The target is a bacterial Gfo/Idh/MocA-like oxidoreductase N-terminal domain-containing protein: MRKITILMIGLGRIGGKFYEQFTQMNSENIEIIGISEPNRDNPLLDDAQDRGIPNFPDFEEALDQFGSEIDIIMDTSNRAELKQAIRQALQERKNQHTVLVPMVVDYLMWYLLPGSEAIPQSHHENIGY

The starting binder is an antibody Fv: VH: EVQLVESGPSLVKPSQTLSLTCSVTGDSVTSYYWNWIRKFPGNKLEFMGYINSDGHTKYKPSLKSRISITRDTSKNQYFLQLNSVTAEDTATYYCARFPSPRYRDYTYNTYWGQGTSVTVSS VL: DIQMTQTTSSLSASLGDGITISCRASQDISKYLNWYQQKPDGTVKLLIYYASRLASGVPSRFSGSGSGTDYSLTISNLEQEDIATYFCQQFLLASYTFGGGTKLEIK

A model of the two together, with the target as the first chain:
């Protein structure tokens, strides 16, 4: 079975923690195939470069460069308009494989991580599809 | 071993459509990225566009209004159509397979055809 | 588009020499850069990918370096078979662009 591939959009507090967990696993079953982090001062970008994980200027370039090699898109921002843009971009590219993780699932996984802090109640609104 | 072979006319008249075929062996045109790239007199290379494993195409913006890339999966071929050609389209045309930029997992390589020379002239 | 510039269009060198070919991008391409060799018969071969990684089957006398906007290809111990034109290419954006090429001749 080939590795489950993840495109990570944003390496902020939540996304960065997931990045660290996934790269520390170094599993033969899971791979971060690419990232899109606009803050060039983010220290995780040095780690990504050392691991050969490309950083794209936006998610559309990652979709163009990888297509259906991406199994999962993980966007941990609380931005519904970005998620809608990602769904539209997948449809326009005829990509019927890649799954965008809903925010509620990102939060579920966040609470499974050791030492995670509670997410503010205001961020729990509109977290479905 | 992946091999690509371009075929088509060597001479096309201005205002006509240039049609080229890339025949692929050793891999399926439903995987990776299948490109058309041309080399002008004077050795300048230009990416024209690709068709990817999903059938999604991406074109160089300056060509978008007159280029089409398609494929025939049963023949394992992909095609270039360039409409309304002029003498400026005189070039050697290459088909090429490019991988995704995922080079940590395997040996990264590109595979090119030998090129086919096309002259646009009356 | 990202413009790729190779300011040297042709080079002449002797067997056994070392040479360096430069390539500059119009913006930071973060090492998303390939080097290609095109032989006089028109065949094209990847030499270096991701700025510095050697492609399969390429002799170790080829090497690449650089970051940001400035990149170079170095060929040591030149051999007759190295007569070719050398191109850089960015792949940060899927609308790929190539340098103008550097033709190498060996005396």
């Amino acid at each position: 079975m080939r590795k489950i591939t993840i495109l990570m959009i944003g390496l902020g507090r939540i996304g960065g923690k997931f990045y660290e967990q996934f790269t520390q696993m170094n599993s033969e079953n899971i791979e971060i195939i690419g990232i899109s982090e606009p803050n060039r001062d983010n220290p995780l970008l040095d780690d990504a470069q050392d691991r050969g994980i490309p950083n794209f200027p936006d998610f559309e370039e990652a979709l163009d460069q990888f297509g259906s090699e991406i199994d999962i898109i993980m966007d941990t921002s609380n931005r519904a308009e970005l998620k809608q843009a990602i769904r539209q971009a997948l449809q326009e590219r005829k990509n019927q494989h890649t799954v965008l993780v809903p925010m509620v699932v990102d939060y579920l996984m966040w609470y499974l991580l050791p030492g995670s802090e509670a997410i503010p109640q205001s961020h729990h609104e509109n977290i479905g599809y | 071993e992946v091999q690509l072979v371009e075929s088509g006319p060597s001479l096309v008249k201005p205002s006509q459509t240039l049609s080229l075929t890339c025949s692929v062996t050793g891999d399926s045109v439903t995987s990776y990225y299948w490109n058309w790239i041309r080399k002008f007199p004077g050795n300048k290379l230009e990416f024209m566009g690709y068709i990817n494993s999903d059938g999604h195409t991406k074109y160089k913006p300056s060509l978008k209004s007159r280029i089409s890339i398609t494929r025939d999966t049963s023949k394992n071929q992909y095609f270039l159509q360039l409409n309304s050609v002029t003498a400026e389209d005189t070039a050697t045309y290459y088909c090429a397979r490019f991988p995704s930029p995922r080079y940590r997992d395997y040996t990264y390589n590109t595979y090119w055809g030998q090129g086919t020379s096309v002259t646009v002239s009356s | 588009d990202i413009q790729m510039t190779q300011t040297t269009s042709s080079l002449s060198a002797s067997l056994g020499d070392g040479i360096t070919i430069s390539c500059r991008a119009s913006q930071d391409i973060s090492k998303y850069l390939n080097w290609y060799q095109q032989k006089p018969d028109g065949t094209v071969k990847l030499l270096i990918y991701y700025a510095s990684r050697l492609a399969s089957g390429v002799p170790s006398r080829f090497s690449g370096s650089g970051s940001g906007t400035d990149y170079s290809l170095t060929i040591s111990n030149l051999e007759q078979e190295d007569i070719a034109t050398y191109f850089c290419q960015q792949f940060l954006l899927a609308s790929y662009t190539f340098g103008g090429g550097t033709k190498l001749e060996i005396k």

Binder residues carry H: or L: for the heavy or light chain, numbered sequentially along each; target residues have no prefix. The site centres on the helical stretch E61–F66 and the following loop, G67–E69. It is flanked by R51–P57, E31 and I33, and E92–K94. All structures and binding effects here, however believable, are computed rather than measured.

The first step is H:G55N+H:R102F. In CDR-H2, H:G55 only grazes K94, while H:R102 in CDR-H3 forms a salt bridge with E31, rests against I33 and lies near the like-charged R2. The variant is predicted to bind far worse than the start. It cannot be placed reliably on the target. Phenylalanine cannot pair with E31, and asparagine may strain a turn suited to glycine; either could be responsible.

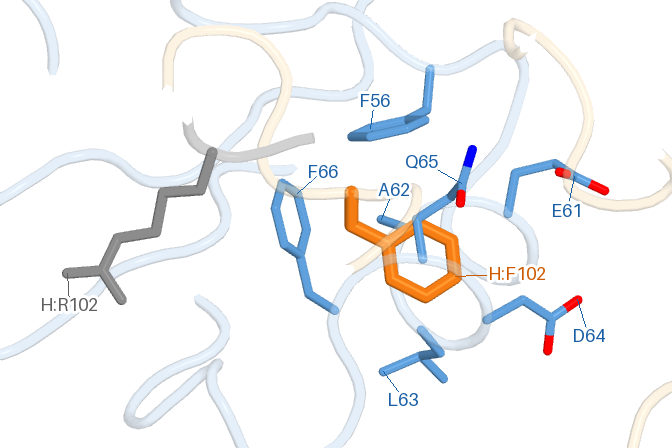
H:R102F overlaid on the earlier pose near target E61–F66, with the old side chain gray, the new one orange and the target blue. Throughout, dashed lines are the polar contacts of just the one model drawn; the text goes by what most predictions agree on, which may be fewer bonds.

Next, H:H56Y replaces a CDR-H2 histidine that lies against R93. The substitution is predicted to be advantageous, and the variant becomes the current lead. Tyrosine retains R93 and also reaches E92, so its larger ring probably covers this helix end better. An unfavorable approach of H:D105 to E31 also disappears.

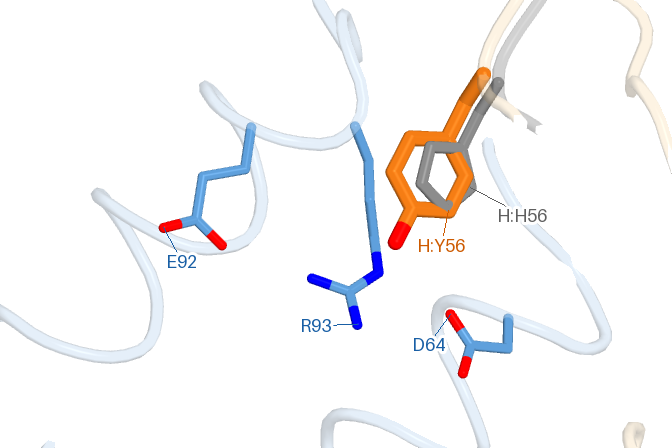
H:H56Y beside target D64, E92 and R93.

L:L92Y alters a CDR-L3 leucine whose backbone hydrogen-bonds to Q65. The result is a large predicted loss, with no dependable binding pose. Tyrosine has the same backbone groups, so its bulk may be crowding the interface or reshaping the loop.

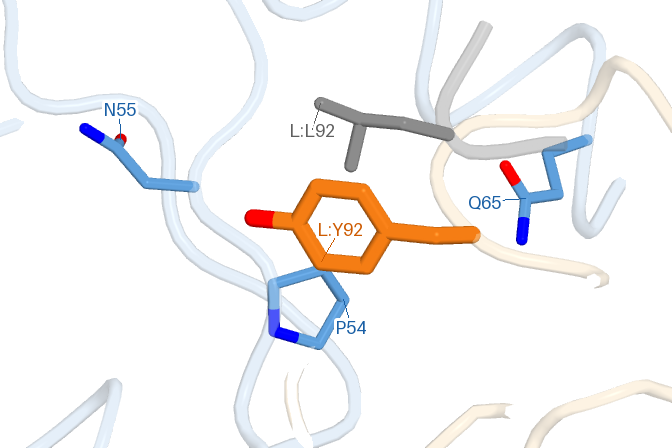
L:L92Y with target P54, N55 and Q65.

In H:D54G+H:R102H, the CDR-H2 aspartate being replaced hydrogen-bonds to S68 and touches K94. The arginine now bridges to E31 and E69 and lies against I33 and F66. This pair is far inferior by the score, and again no reliable pose emerges. Glycine has no side chain to offer S68, and a short, mostly neutral histidine is probably a poor partner for the glutamates.

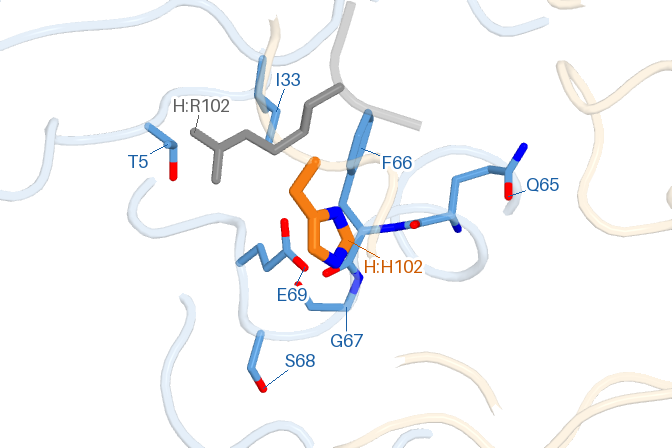
H:R102H overlaid on the earlier pose near target I33, F66 and E69.

H:S100G+H:Y103G changes CDR-H3, where the serine touches F66 and hydrogen-bonds to E69, and the tyrosine rests on R51 and G52. It is predicted to be severely damaging. Neither glycine holds a stable contact, and the backbone bonds from L:L92 to Q65 and L:A94 to E61 vanish. Added loop flexibility may compound the lost contacts.

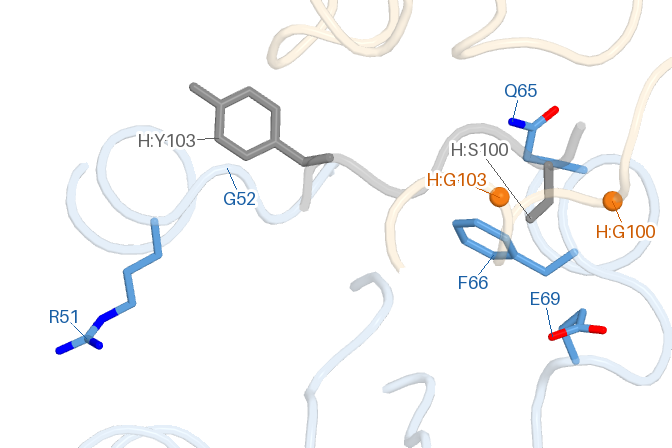
H:S100G+H:Y103G with target R51, G52, F66 and E69.

H:D54E+H:P101V lengthens the acid beside S68 and K94 and replaces a CDR-H3 proline seated on Q65 and F66. The variant is predicted to bind much worse. Glutamate preserves the aspartate's contacts, but valine keeps only F66, and H:R102 loses its salt bridge to E69. Proline may hold the loop in shape, although the longer acid could also carry a cost.

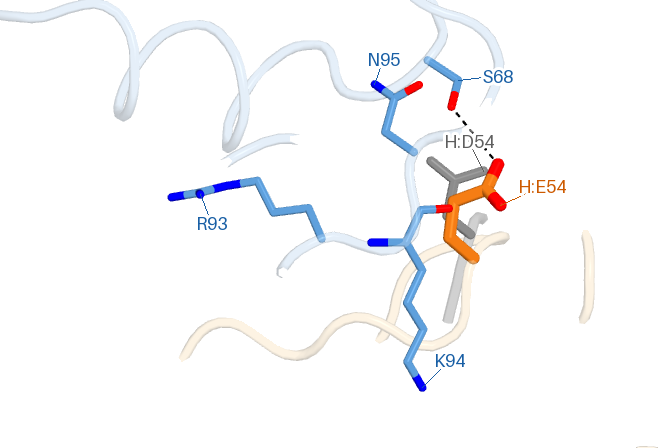
H:D54E with target S68, R93 and K94.

H:S100R+L:Y32F replaces the serine at F66 and E69 along with a CDR-L1 tyrosine that lies on P54. This is a predicted gain, and both substitutions enter the current lead. Arginine extends along Q65 and F66 and forms a salt bridge with E69, while phenylalanine keeps the P54 contact without a hydroxyl. A positive charge plausibly suits this acidic patch, but the step does not separate the two contributions.

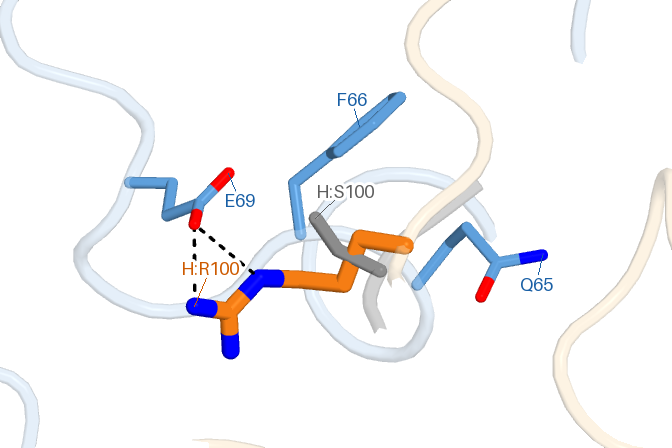
H:S100R with target Q65, F66 and E69.

L:F91S+L:A94R falls in CDR-L3, where L:F91 bonds to Q65 through its backbone and L:A94 sits against D64 and Q65. The variant is inferior by the score. Serine keeps the backbone bond and arginine adds hydrogen bonds to Q65, yet H:Y50 loses its bond to D64 and H:R100 no longer lies against Q65. New bonds may not repay the disturbance to neighbors or the removal of a supporting ring.

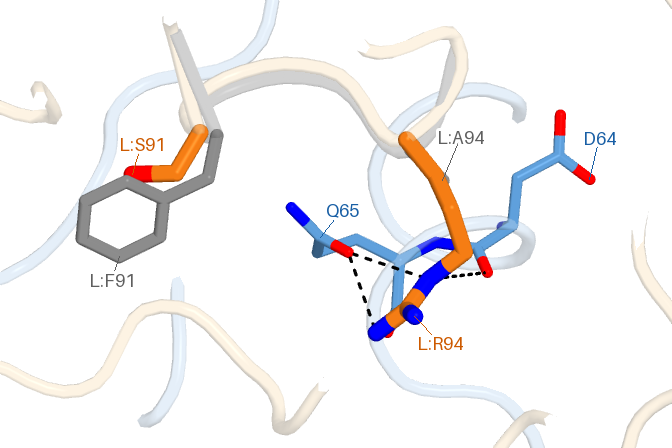
L:F91S+L:A94R with target D64 and Q65.

H:Y103H exchanges a tyrosine that has no persistent target contact in the current lead. The substitution is predicted to be tolerated, with essentially no change, and is not kept. Histidine merely brushes G52, suggesting that neither ring contributes much here.

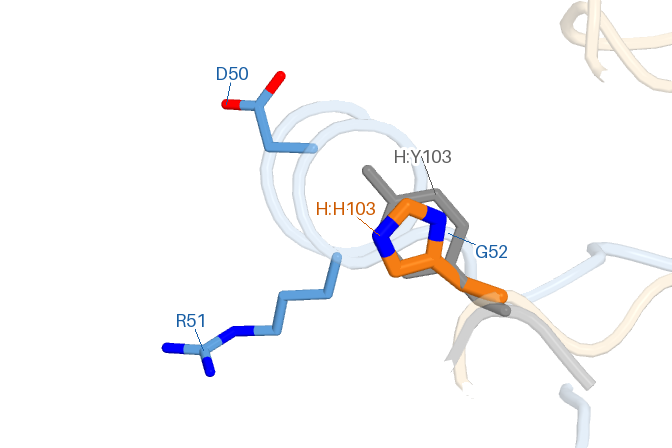
H:Y103H near target D50, R51 and G52.

H:Y103P+L:S30Q changes that same tyrosine and a CDR-L1 serine that scarcely reaches Q49. The pair is predicted to bind better and becomes the current lead. Proline settles against G52, glutamine lies on N55 and hydrogen-bonds to its backbone, and H:R100 gains hydrogen bonds to Q65. A stiffer CDR-H3, the longer polar reach from CDR-L1, or both could explain the gain.

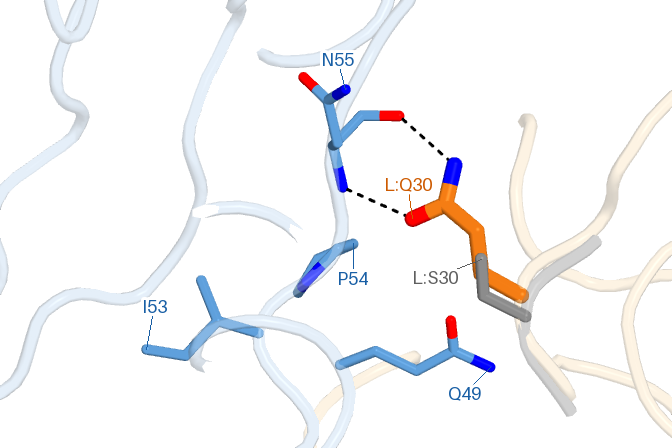
L:S30Q with target Q49, P54 and N55.

H:D54N+H:R100G replaces the aspartate bonded to S68 and the arginine that engages Q65 and E69. The outcome is a predicted loss. Neither new residue maintains a target contact, and H:Y33 in CDR-H1 loses its hold on D64 and its packing against Q65. Removing these charged side chains likely loosens the centre of the interface.

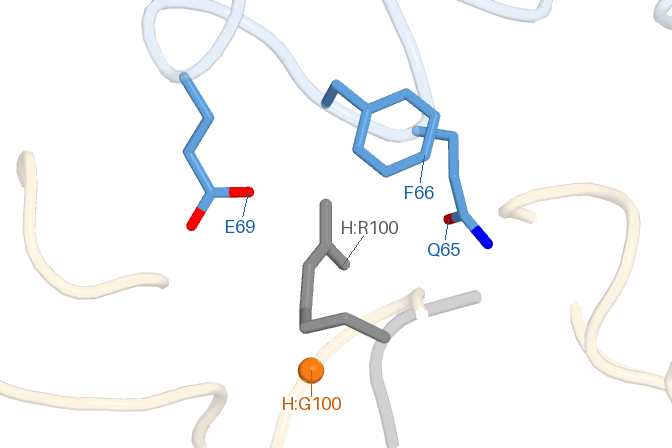
H:R100G with target Q65, F66 and E69.

H:D54E+L:Q30Y alters the partner of S68 and the glutamine bonded to the N55 backbone. It is predicted to be strongly damaging. Glutamate still bonds to S68 and touches K94, but tyrosine only skims N55, and H:R100 loses its hydrogen bonds to Q65. The rigid ring probably cannot reproduce glutamine's bond. H:D54E has also appeared in an earlier large loss, so it remains suspect despite its intact contacts.

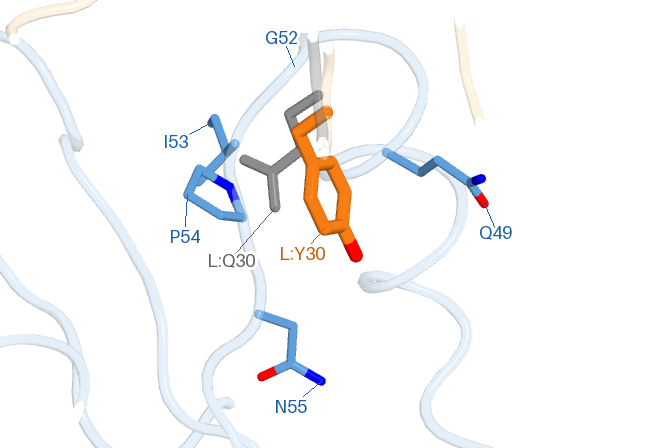
L:Q30Y near target Q49, P54 and N55, with the old binder overlaid on the new pose.

H:Y56W+L:F32G changes the rings resting on R93 and P54, respectively. The variant is far inferior by the score. Tryptophan covers E92 and R93, but glycine leaves P54, and H:P101 comes away from Q65 and F66. Losing the aromatic support at P54 is a likely cause, though tryptophan's own effect is unknown.

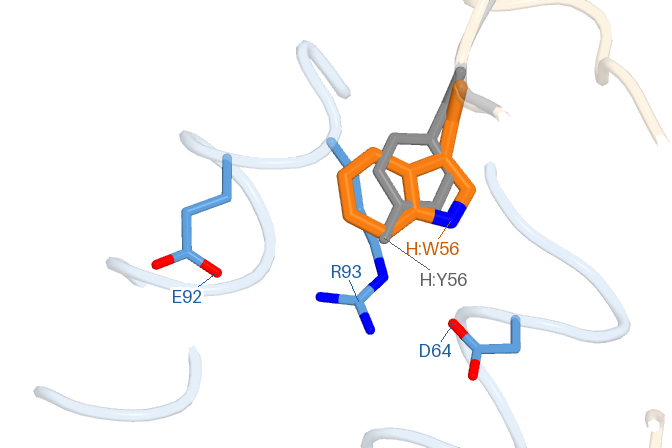
H:Y56W with target D64, E92 and R93.

H:Y50V+H:Y56H replaces CDR-H2 tyrosines, the first bonded to the D64 backbone and the second lying on R93. The pair is predicted to be about neutral, and the current lead stands. Valine makes no lasting contact, while histidine keeps R93. H:K58 gains a salt bridge to E61 and escapes the like charge of R93, and H:R102 regains E69. These shifts may offset the lost bond and the reversal of an earlier gain.

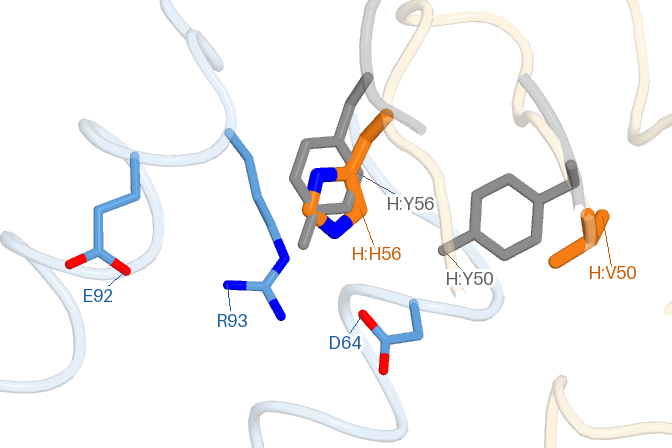
H:Y50V+H:Y56H with target D64, E92 and R93.

H:R100I+L:L93G replaces the arginine at Q65 and E69 and a CDR-L3 leucine lying against P57 and E61. A large predicted loss follows. Isoleucine touches F66 and E69 but can form neither the salt bridge nor side-chain hydrogen bonds. Glycine gives up the leucine's contacts, and L:L92 loses its backbone bond to Q65. Both loops probably grip the helix less well.

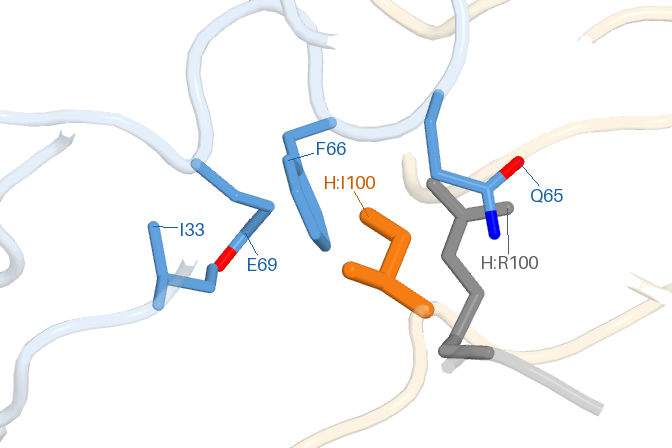
H:R100I with target Q65, F66 and E69.

The best design overall carries H:H56Y+H:S100R+H:Y103P+L:S30Q+L:Y32F. It is predicted to bind far better than the start, with a confidently modelled interface, and its sequence is: VH: EVQLVESGPSLVKPSQTLSLTCSVTGDSVTSYYWNWIRKFPGNKLEFMGYINSDGYTKYKPSLKSRISITRDTSKNQYFLQLNSVTAEDTATYYCARFPRPRPRDYTYNTYWGQGTSVTVSS VL: DIQMTQTTSSLSASLGDGITISCRASQDIQKFLNWYQQKPDGTVKLLIYYASRLASGVPSRFSGSGSGTDYSLTISNLEQEDIATYFCQQFLLASYTFGGGTKLEIK

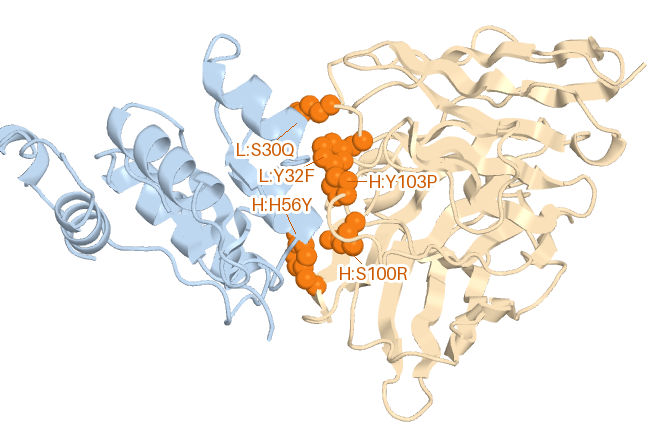
The final complex, with the target pale blue, the binder pale orange and the side chains that differ from the start as orange spheres.

The predictions favor a binder that surrounds D64–F66, above all Q65. H:Y33, H:P101 and L:A94 lie against this stretch, while L:Y96 and the backbones of L:F91 and L:L92 hydrogen-bond to Q65. Positive side chains suit the nearby acids: H:R100 for E69, H:R102 for E31 and H:K58 for D64. Around this core, the preferred arrangement has a short acid at H:54 for S68, tyrosine at H:56 for R93, proline at H:103 against G52, glutamine at L:30 for N55, an aromatic ring at L:32 on P54, and leucine at L:93 against P57 and E61.

The predictions disfavor tyrosine at L:92, and also variants that remove either arginine at H:100 or H:102, replace H:D54 or H:P101, or cut contacting side chains back to glycine. Only the L:92 result comes from a lone substitution; the other warnings rest on pairs. H:Y50 and the ring at H:103 appear more dispensable, and an added hydrogen bond seems worth little if it costs the neighbors their hold on D64 and Q65.